The binder covers a surface made mostly of loops on a bacterial phytanoyl-CoA dioxygenase, where stretches rich in glycine and proline lie among charged side chains. It is a 73-residue minibinder that meets this surface with its second and third helices.

Target sequence: MKSYTAQTATPDAIVDELLNGDGAVKISGLFTPEQIADARAIIMEHSEQASEKVTHFQGAAEQSGKIDLQRRVWNLLAKGDVFSDMAAHPVLMDILRKFLGTEFIMGSIAANRILPGGPGQEPHVDYPYWDYHKPESHPIGFNCSFPMNAQVSVILDPFTVESGATGYMPGSQKELRYPTAEDKFYDTCSQMIGEPGDVVLFYGVTWHCAMPNKSDHDRNAVLIQYLPKWVKPMEDMPAALPQSFIDAASPDIRQLLGLNYPYPEVLDAAKAGNTEGRK

Starting binder sequence: DELQDKLDKLQRLFDEYAALNPDSDRLEAAVEELEAEAEDAGDDEFFRDYLIFQIEFYADYFEDKIAKLEAAR

In silico complex, binder last:
Amino acid sequence: MKSYTAQTATPDAIVDELLNGDGAVKISGLFTPEQIADARAIIMEHSEQASEKVTHFQGAAEQSGKIDLQRRVWNLLAKGDVFSDMAAHPVLMDILRKFLGTEFIMGSIAANRILPGGPGQEPHVDYPYWDYHKPESHPIGFNCSFPMNAQVSVILDPFTVESGATGYMPGSQKELRYPTAEDKFYDTCSQMIGEPGDVVLFYGVTWHCAMPNKSDHDRNAVLIQYLPKWVKPMEDMPAALPQSFIDAASPDIRQLLGLNYPYPEVLDAAKAGNTEGRK
Amino acid sequence: DELQDKLDKLQRLFDEYAALNPDSDRLEAAVEELEAEAEDAGDDEFFRDYLIFQIEFYADYFEDKIAKLEAAR
Repeated sequence: MKSYTAQTATPDAIVDELLNGDGAVKISGLFTPEQIADARAIIMEHSEQASEKVTHFQGAAEQSGKIDLQRRVWNLLAKGDVFSDMAAHPVLMDILRKFLGTEFIMGSIAANRILPGGPGQEPHVDYPYWDYHKPESHPIGFNCSFPMNAQVSVILDPFTVESGATGYMPGSQKELRYPTAEDKFYDTCSQMIGEPGDVVLFYGVTWHCAMPNKSDHDRNAVLIQYLPKWVKPMEDMPAALPQSFIDAASPDIRQLLGLNYPYPEVLDAAKAGNTEGRK
Repeated sequence: DELQDKLDKLQRLFDEYAALNPDSDRLEAAVEELEAEAEDAGDDEFFRDYLIFQIEFYADYFEDKIAKLEAAR
């Protein structure tokens, strides 16, 4: 996995690595120690108890014992300004405009806290309720002429082999299929090694999974899903956020919430009560 | 059966670990979940590879914790 700084992480270089290289990159030191401490404290506060299972996702989060050792914090934009700064970081915005389109949106921003002894996952591609890897749902399989997602992990605690840094298969985004047993993922995968303040950005069809946490400390990260503007977001963030937050949101945050692509007024049921064409 | 042999070893290691560490309920639940998953795995090689990987992780985790607890005596 190639490592960049904020200055060297140009859109052209990063998009080439996501498509044609390893399918993942690291951008070192993108967030300050103060930002990391702030985000971590908020996540620790909101994850003192096990999360309930209320997701479309498959894997470790479905298993009750593993849920207690893996904790999720949702609705992060409402919980601290630092999460808006992470989601809309200028370096990420520039890269993602090129990778996903100029009006790309955010599908989710959530924290993942893996306690000591926390398990790994089966190897997968992201956005599982797009079950396009399943012949019964999508018999044509992977048939898309541009990226349908990208993932960011903001590292809050050291990502090491011992702490279970995310495993991934370099170049697997080019396979255009789900991993199988023949791929021998656990024998051959690399891991996303990094320090607090680093960001890992990867194409969502790169094969990856959480690895187990053997260390004596928590492994916290902020996980951000980015999508083309026409893809249904995983979280209904506009419905969960206070109107005062939405009214005060920056142009970039409004874009990430999908607010730049409303229904035309004549098709917007909330606004269409005065049109003669609806009768 | 390789999966079952590894699971039997894990159970023995967990029992030893739990005798030294009474606050082991979360890890007990994780081991019990692996046992249930192993019963349901059938011939799904992809899922069986995952289960073997997780079982070996916990076996190594418990061996390490047992060694550390005994060294601290």

All structures here are computed, and every verdict on binding comes from a prediction about the interface, not a measurement. Each round makes replacements in the working design, the best binder so far, and is compared with it.

## Round 1

Q: What does R26N+Y58R do to the starting binder?

A: Predicted binding is far weaker. The binder's Arg26 in helix 2 forms a salt bridge with target Asp68, and its Tyr58 in helix 3 hydrogen-bonds to the backbone of target Gly117. With both replaced, the binder cannot be placed reliably, so its new contacts are unknown.

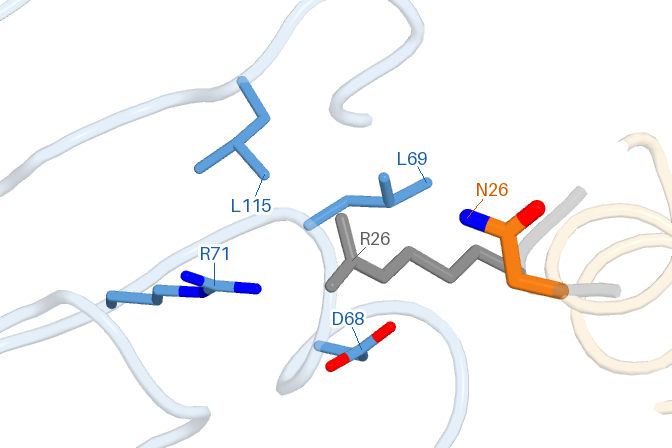
R26N overlaid on the earlier pose, with the old side chain gray, the new one orange, and target Asp68, Leu69 and Arg71 blue. Throughout, dashed lines are the polar contacts of just the one model drawn; the text counts only contacts that most of the models share.

## Round 2

Q: How does F57L+Y61F fare?

A: Predicted affinity falls sharply. Both original rings, on helix 3, rest against target Gly117 and Lys214. Leucine gives up a flat face and phenylalanine a hydroxyl, but the variant's position is too uncertain to show which matters.

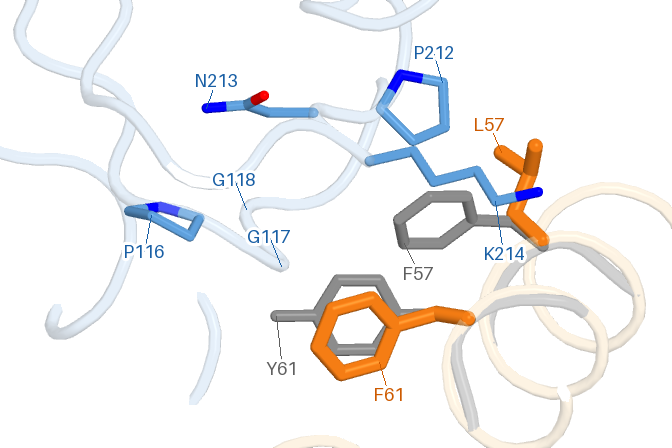
F57L+Y61F overlaid on the earlier pose, near target Gly117, Pro212 and Lys214.

## Round 3

Q: What about F53I+Y61F?

A: The modelled interaction gets much weaker. Binder Phe53 spans target Tyr186, Met211 and Pro212, whereas isoleucine reaches only Tyr186. Binder Phe61 keeps the tyrosine's partners and adds target Pro116. Lost coverage at 53 is a plausible cause, though Y61F may also contribute.

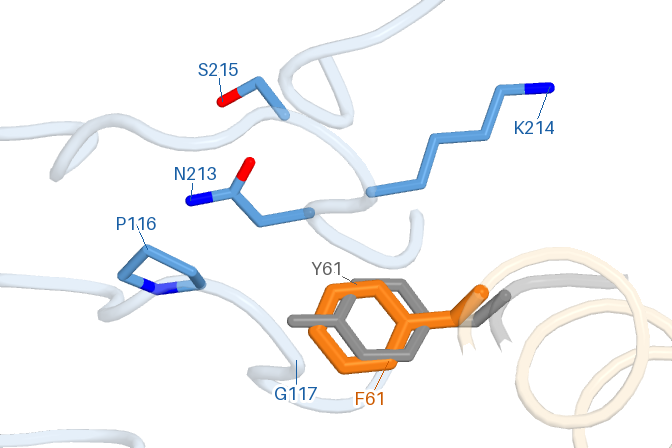
Y61F beside target Pro116, Gly117 and Lys214.

## Round 4

Q: What follows from F46Y+Y50F?

A: The variant is predicted to bind worse. Binder Tyr46 gains a hydrogen bond to the backbone of target Pro123, but Phe50 lacks the hydroxyl that bonds to target Lys66. Binder Gln54 also loses its bond to target Gly120. The losses may outweigh the gains.

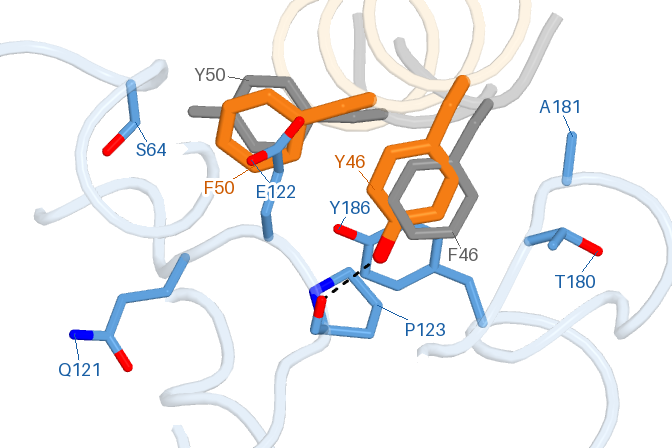
F46Y+Y50F among target Ser64, Glu122, Pro123 and Ala181.

## Round 5

Q: What is the effect of R26A+D49Q?

A: Predicted affinity rises. Binder Asp49 only grazes the target, while the longer, neutral glutamine hydrogen-bonds to the backbone of target Ala181. Binder Ala26 still touches target Leu69, now joined by binder Leu27. Removing the arginine sacrifices the bridge to target Asp68 but may relieve repulsion from target Arg71. Either replacement could be responsible, and both enter the working design.

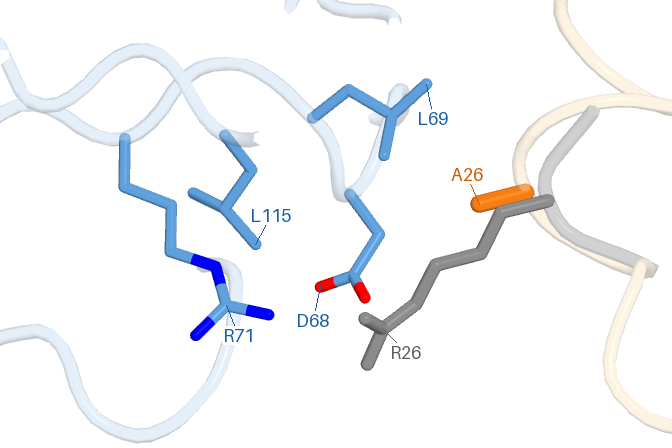
R26A beside target Asp68, Leu69 and Arg71.

## Round 6

Q: How does the working design respond to E33P+Y61P?

A: It is far less likely to bind, by the model, and no dependable placement emerges. Beforehand, binder Glu33 touches target Ile67, and binder Tyr61 lies against target Gly117 and Lys214. Proline cannot donate a backbone hydrogen bond, so it probably disturbs these helices.

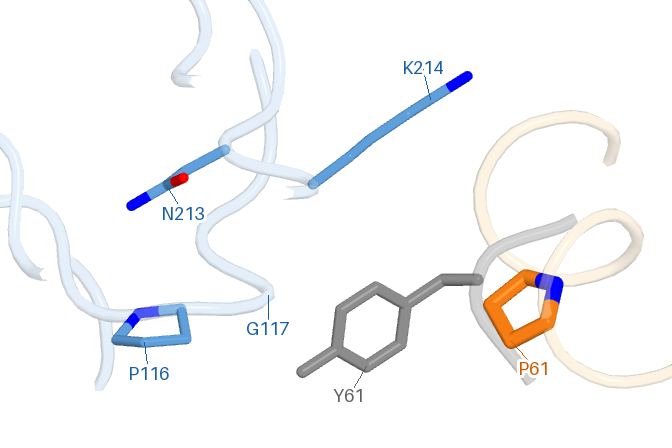
Y61P near target Gly117 and Lys214.

## Round 7

Q: What happens with A26Y+Q49G?

A: Predicted binding is weaker. Binder Tyr26 reaches only target Leu69, as alanine does, and binder Leu27 loses that contact. Glycine at 49 gives up the hydrogen bond to target Ala181 and may also loosen helix 3.

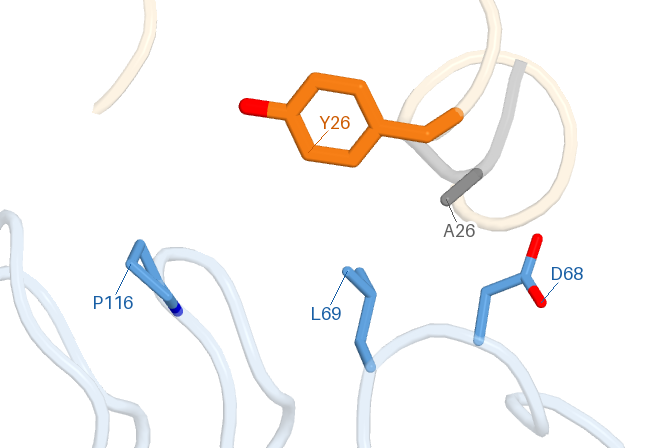
A26Y beside target Asp68, Leu69 and Pro116.

## Round 8

Q: Where does D60Y+Y61H lead?

A: Predicted affinity falls steeply. Binder Asp60 pairs with the charge of target Lys214, while binder Tyr61 leans on the same lysine. Removing the acid and shrinking the ring could undo that arrangement, but the variant's contacts cannot be established.

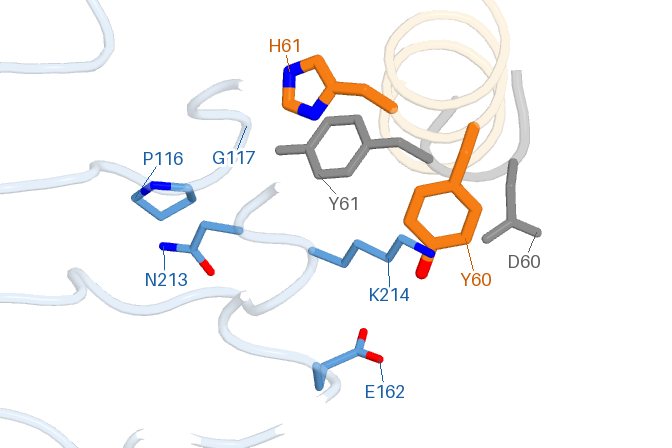
D60Y+Y61H near target Gly117, Asn213 and Lys214.

## Round 9

Q: How does E33A+F57V compare?

A: It is predicted to bind much worse. Binder Val57 keeps target Pro212 and Lys214 but misses Gly117 and Asn213, and binder Asp60 loses its salt bridge. Binder Ala33 scarcely reaches target Ile67. Both side chains may be too short for their places.

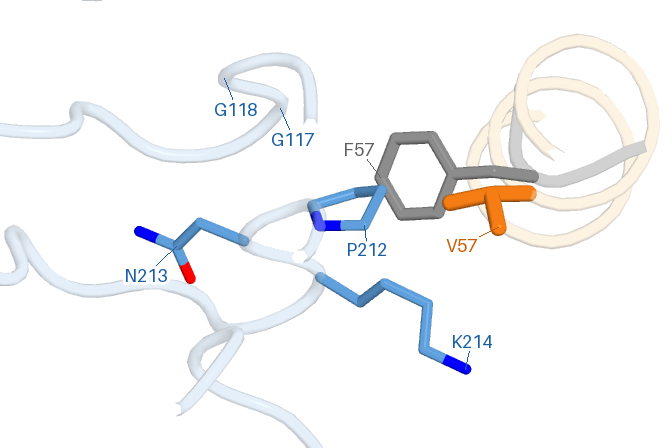
F57V among target Gly117, Pro212, Asn213 and Lys214.

## Round 10

Q: What comes of E33M+F46W?

A: The modelled interaction gets weaker. Binder Trp46 covers much the same patch as phenylalanine and hydrogen-bonds to target Glu122, while binder Met33 has only a faint version of the contact with target Ile67. These changes do not clearly explain the result.

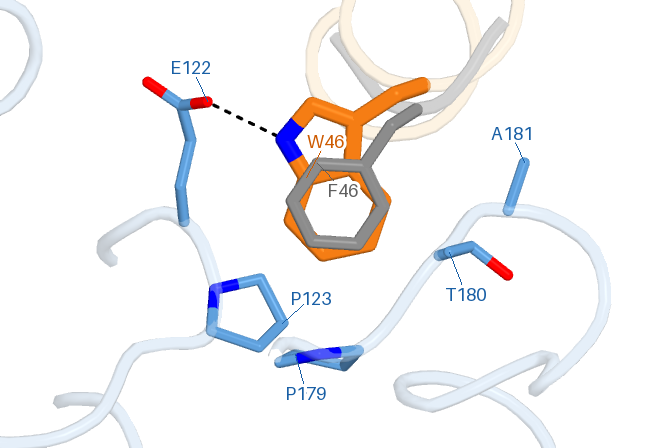
F46W against target Glu122, Pro123 and Pro179.

## Round 11

Q: And F53Y+D64T?

A: Predicted affinity falls. Binder Tyr53 keeps the phenylalanine's partners, though its hydroxyl may be unwelcome in that largely nonpolar patch. Threonine at 64 nearly loses the aspartate's contact with target Lys214 and removes a charge that could attract it.

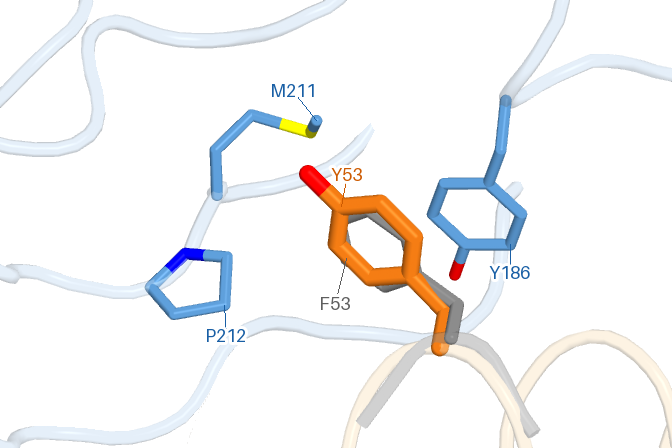
F53Y against target Tyr186, Met211 and Pro212.

## Round 12

Q: What does F47L+Y50H change?

A: The variant is less likely to bind, by the model. Binder Phe47 rests on target Glu122, which leucine merely brushes. Binder His50 stays against target Gln121 and Glu122 and hydrogen-bonds to Tyr186. The smaller side chains may cover this loop less well.

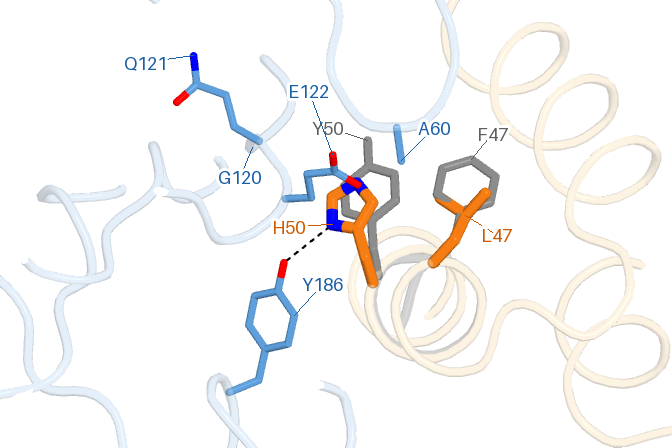
F47L+Y50H near target Gln121, Glu122 and Tyr186.

## Round 13

Q: How does D8A+Q54M turn out?

A: Predicted binding is stronger. Binder Met54 trades glutamine's hydrogen bond to the backbone of target Gly120 for a fit across Pro119, Gly120 and Pro212. A flexible, nonpolar chain plausibly suits those proline rings. Position 8 in helix 1 has no lasting target contact, though alanine could help by steadying the helix. The working design takes both replacements.

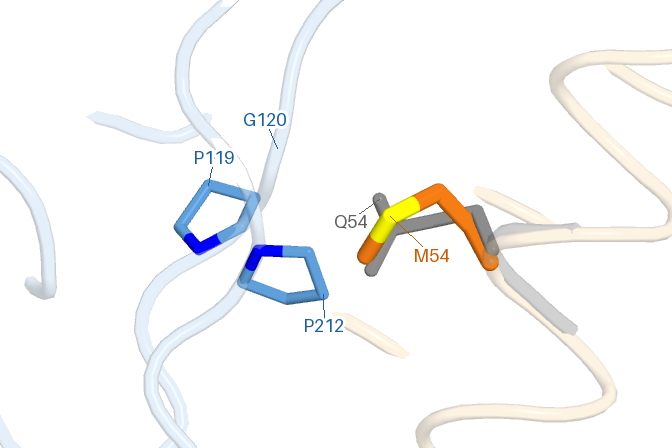
Q54M among target Pro119, Gly120 and Pro212.

## Round 14

Q: What results from F47K+K65R?

A: Predicted affinity is about the same, so neither is kept. Binder Lys47 preserves the contact with target Glu122 and adds a salt bridge, perhaps offsetting the lost ring. Binder Arg65 pairs with target Asp216 just as lysine does.

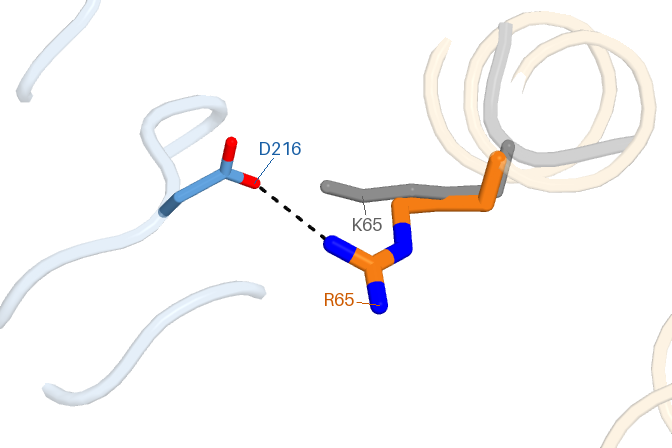
K65R beside target Asp216.

## Round 15

Q: What does A26D+D60W bring?

A: The modelled interaction gets weaker. Binder Asp26 puts a negative charge next to target Asp68, and binder Trp60 touches target Lys214 without the former salt bridge. Both changes appear to worsen the match of charges.

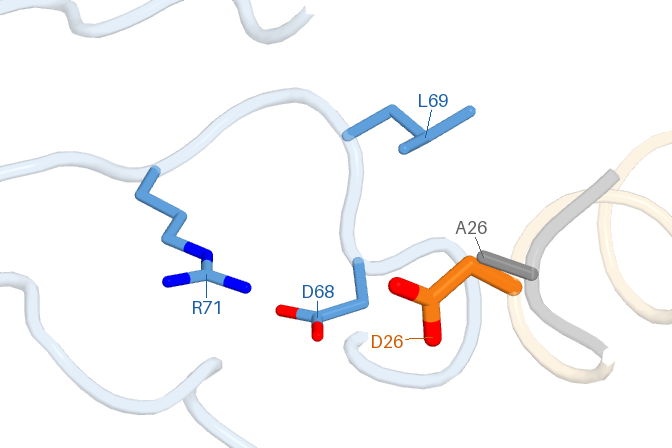
A26D beside target Asp68, Leu69 and Arg71.

## Round 16

Q: How does E33D+D60E perform?

A: Predicted binding hardly changes, and the working design stays. Binder Glu33, now hydrogen-bonded to target Ser64, gives way to an aspartate that bonds to the backbone of target Gly65 and Lys66. Binder Glu60 retains the bridge to target Lys214. Either acid seems to serve at both positions.

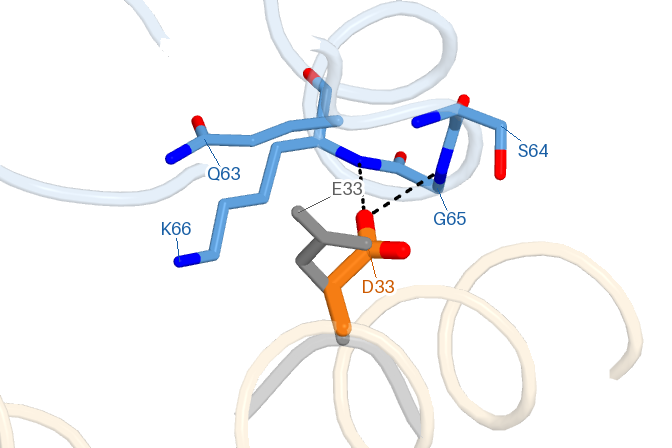
E33D near target Ser64, Gly65 and Lys66.

## Round 17

Q: What is the outcome of F46K+F53T?

A: The variant is predicted to bind worse. Binder Lys46 keeps the phenylalanine's neighbours, forming a salt bridge with target Glu122 and a hydrogen bond to the backbone of Pro123. Binder Thr53, however, loses target Met211 and Pro212, as isoleucine does, which may cost more than the new bonds supply.

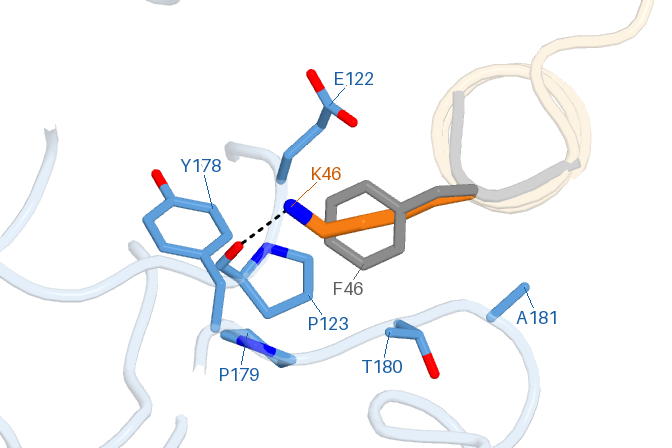
F46K among target Glu122, Pro123, Pro179 and Ala181.

## The resulting design

The best design overall carries D8A+R26A+D49Q+Q54M and is predicted to bind better than the starting binder.

Final sequence: DELQDKLAKLQRLFDEYAALNPDSDALEAAVEELEAEAEDAGDDEFFRQYLIFMIEFYADYFEDKIAKLEAAR

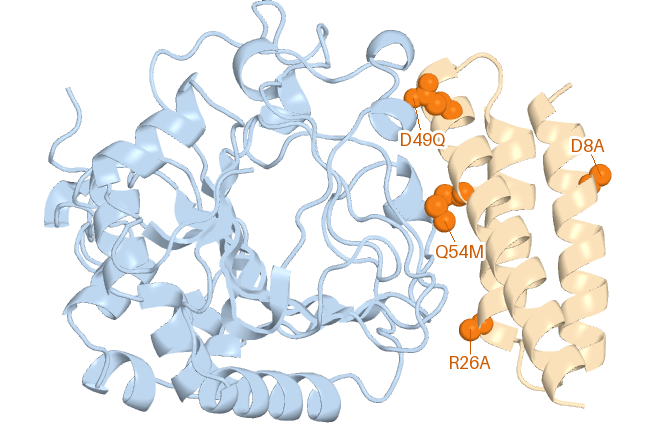
The whole final complex, with the target pale blue, the binder pale orange and the side chains changed from the start as orange spheres.

## What does this target want from a binder?

The predictions favor a largely aromatic face on helix 3. Binder Phe46 and Tyr50 cover the area around target Glu122, binder Phe53 and Phe57 flank target Pro212, and binder Tyr58 and Tyr61 meet target Gly117. Among these rings, the favored design has a nonpolar methionine at 54 against the target's prolines and a glutamine at 49 that reaches the backbone of target Ala181.

Around that core, they favor an acid at 60 for target Lys214, backed by binder Asp64, and lysine or arginine at 65 for target Asp216. Position 47 appears to accept phenylalanine or lysine. On helix 2, a small alanine at 26 and an acid at 33 fare best.

Because replacements always come in pairs here, each single-position preference is an inference. On that footing, the predictions argue against shrinking the rings at 53, 57 or 61, removing the charge at 60, placing an acid beside target Asp68, and putting proline or glycine into the contacting helices.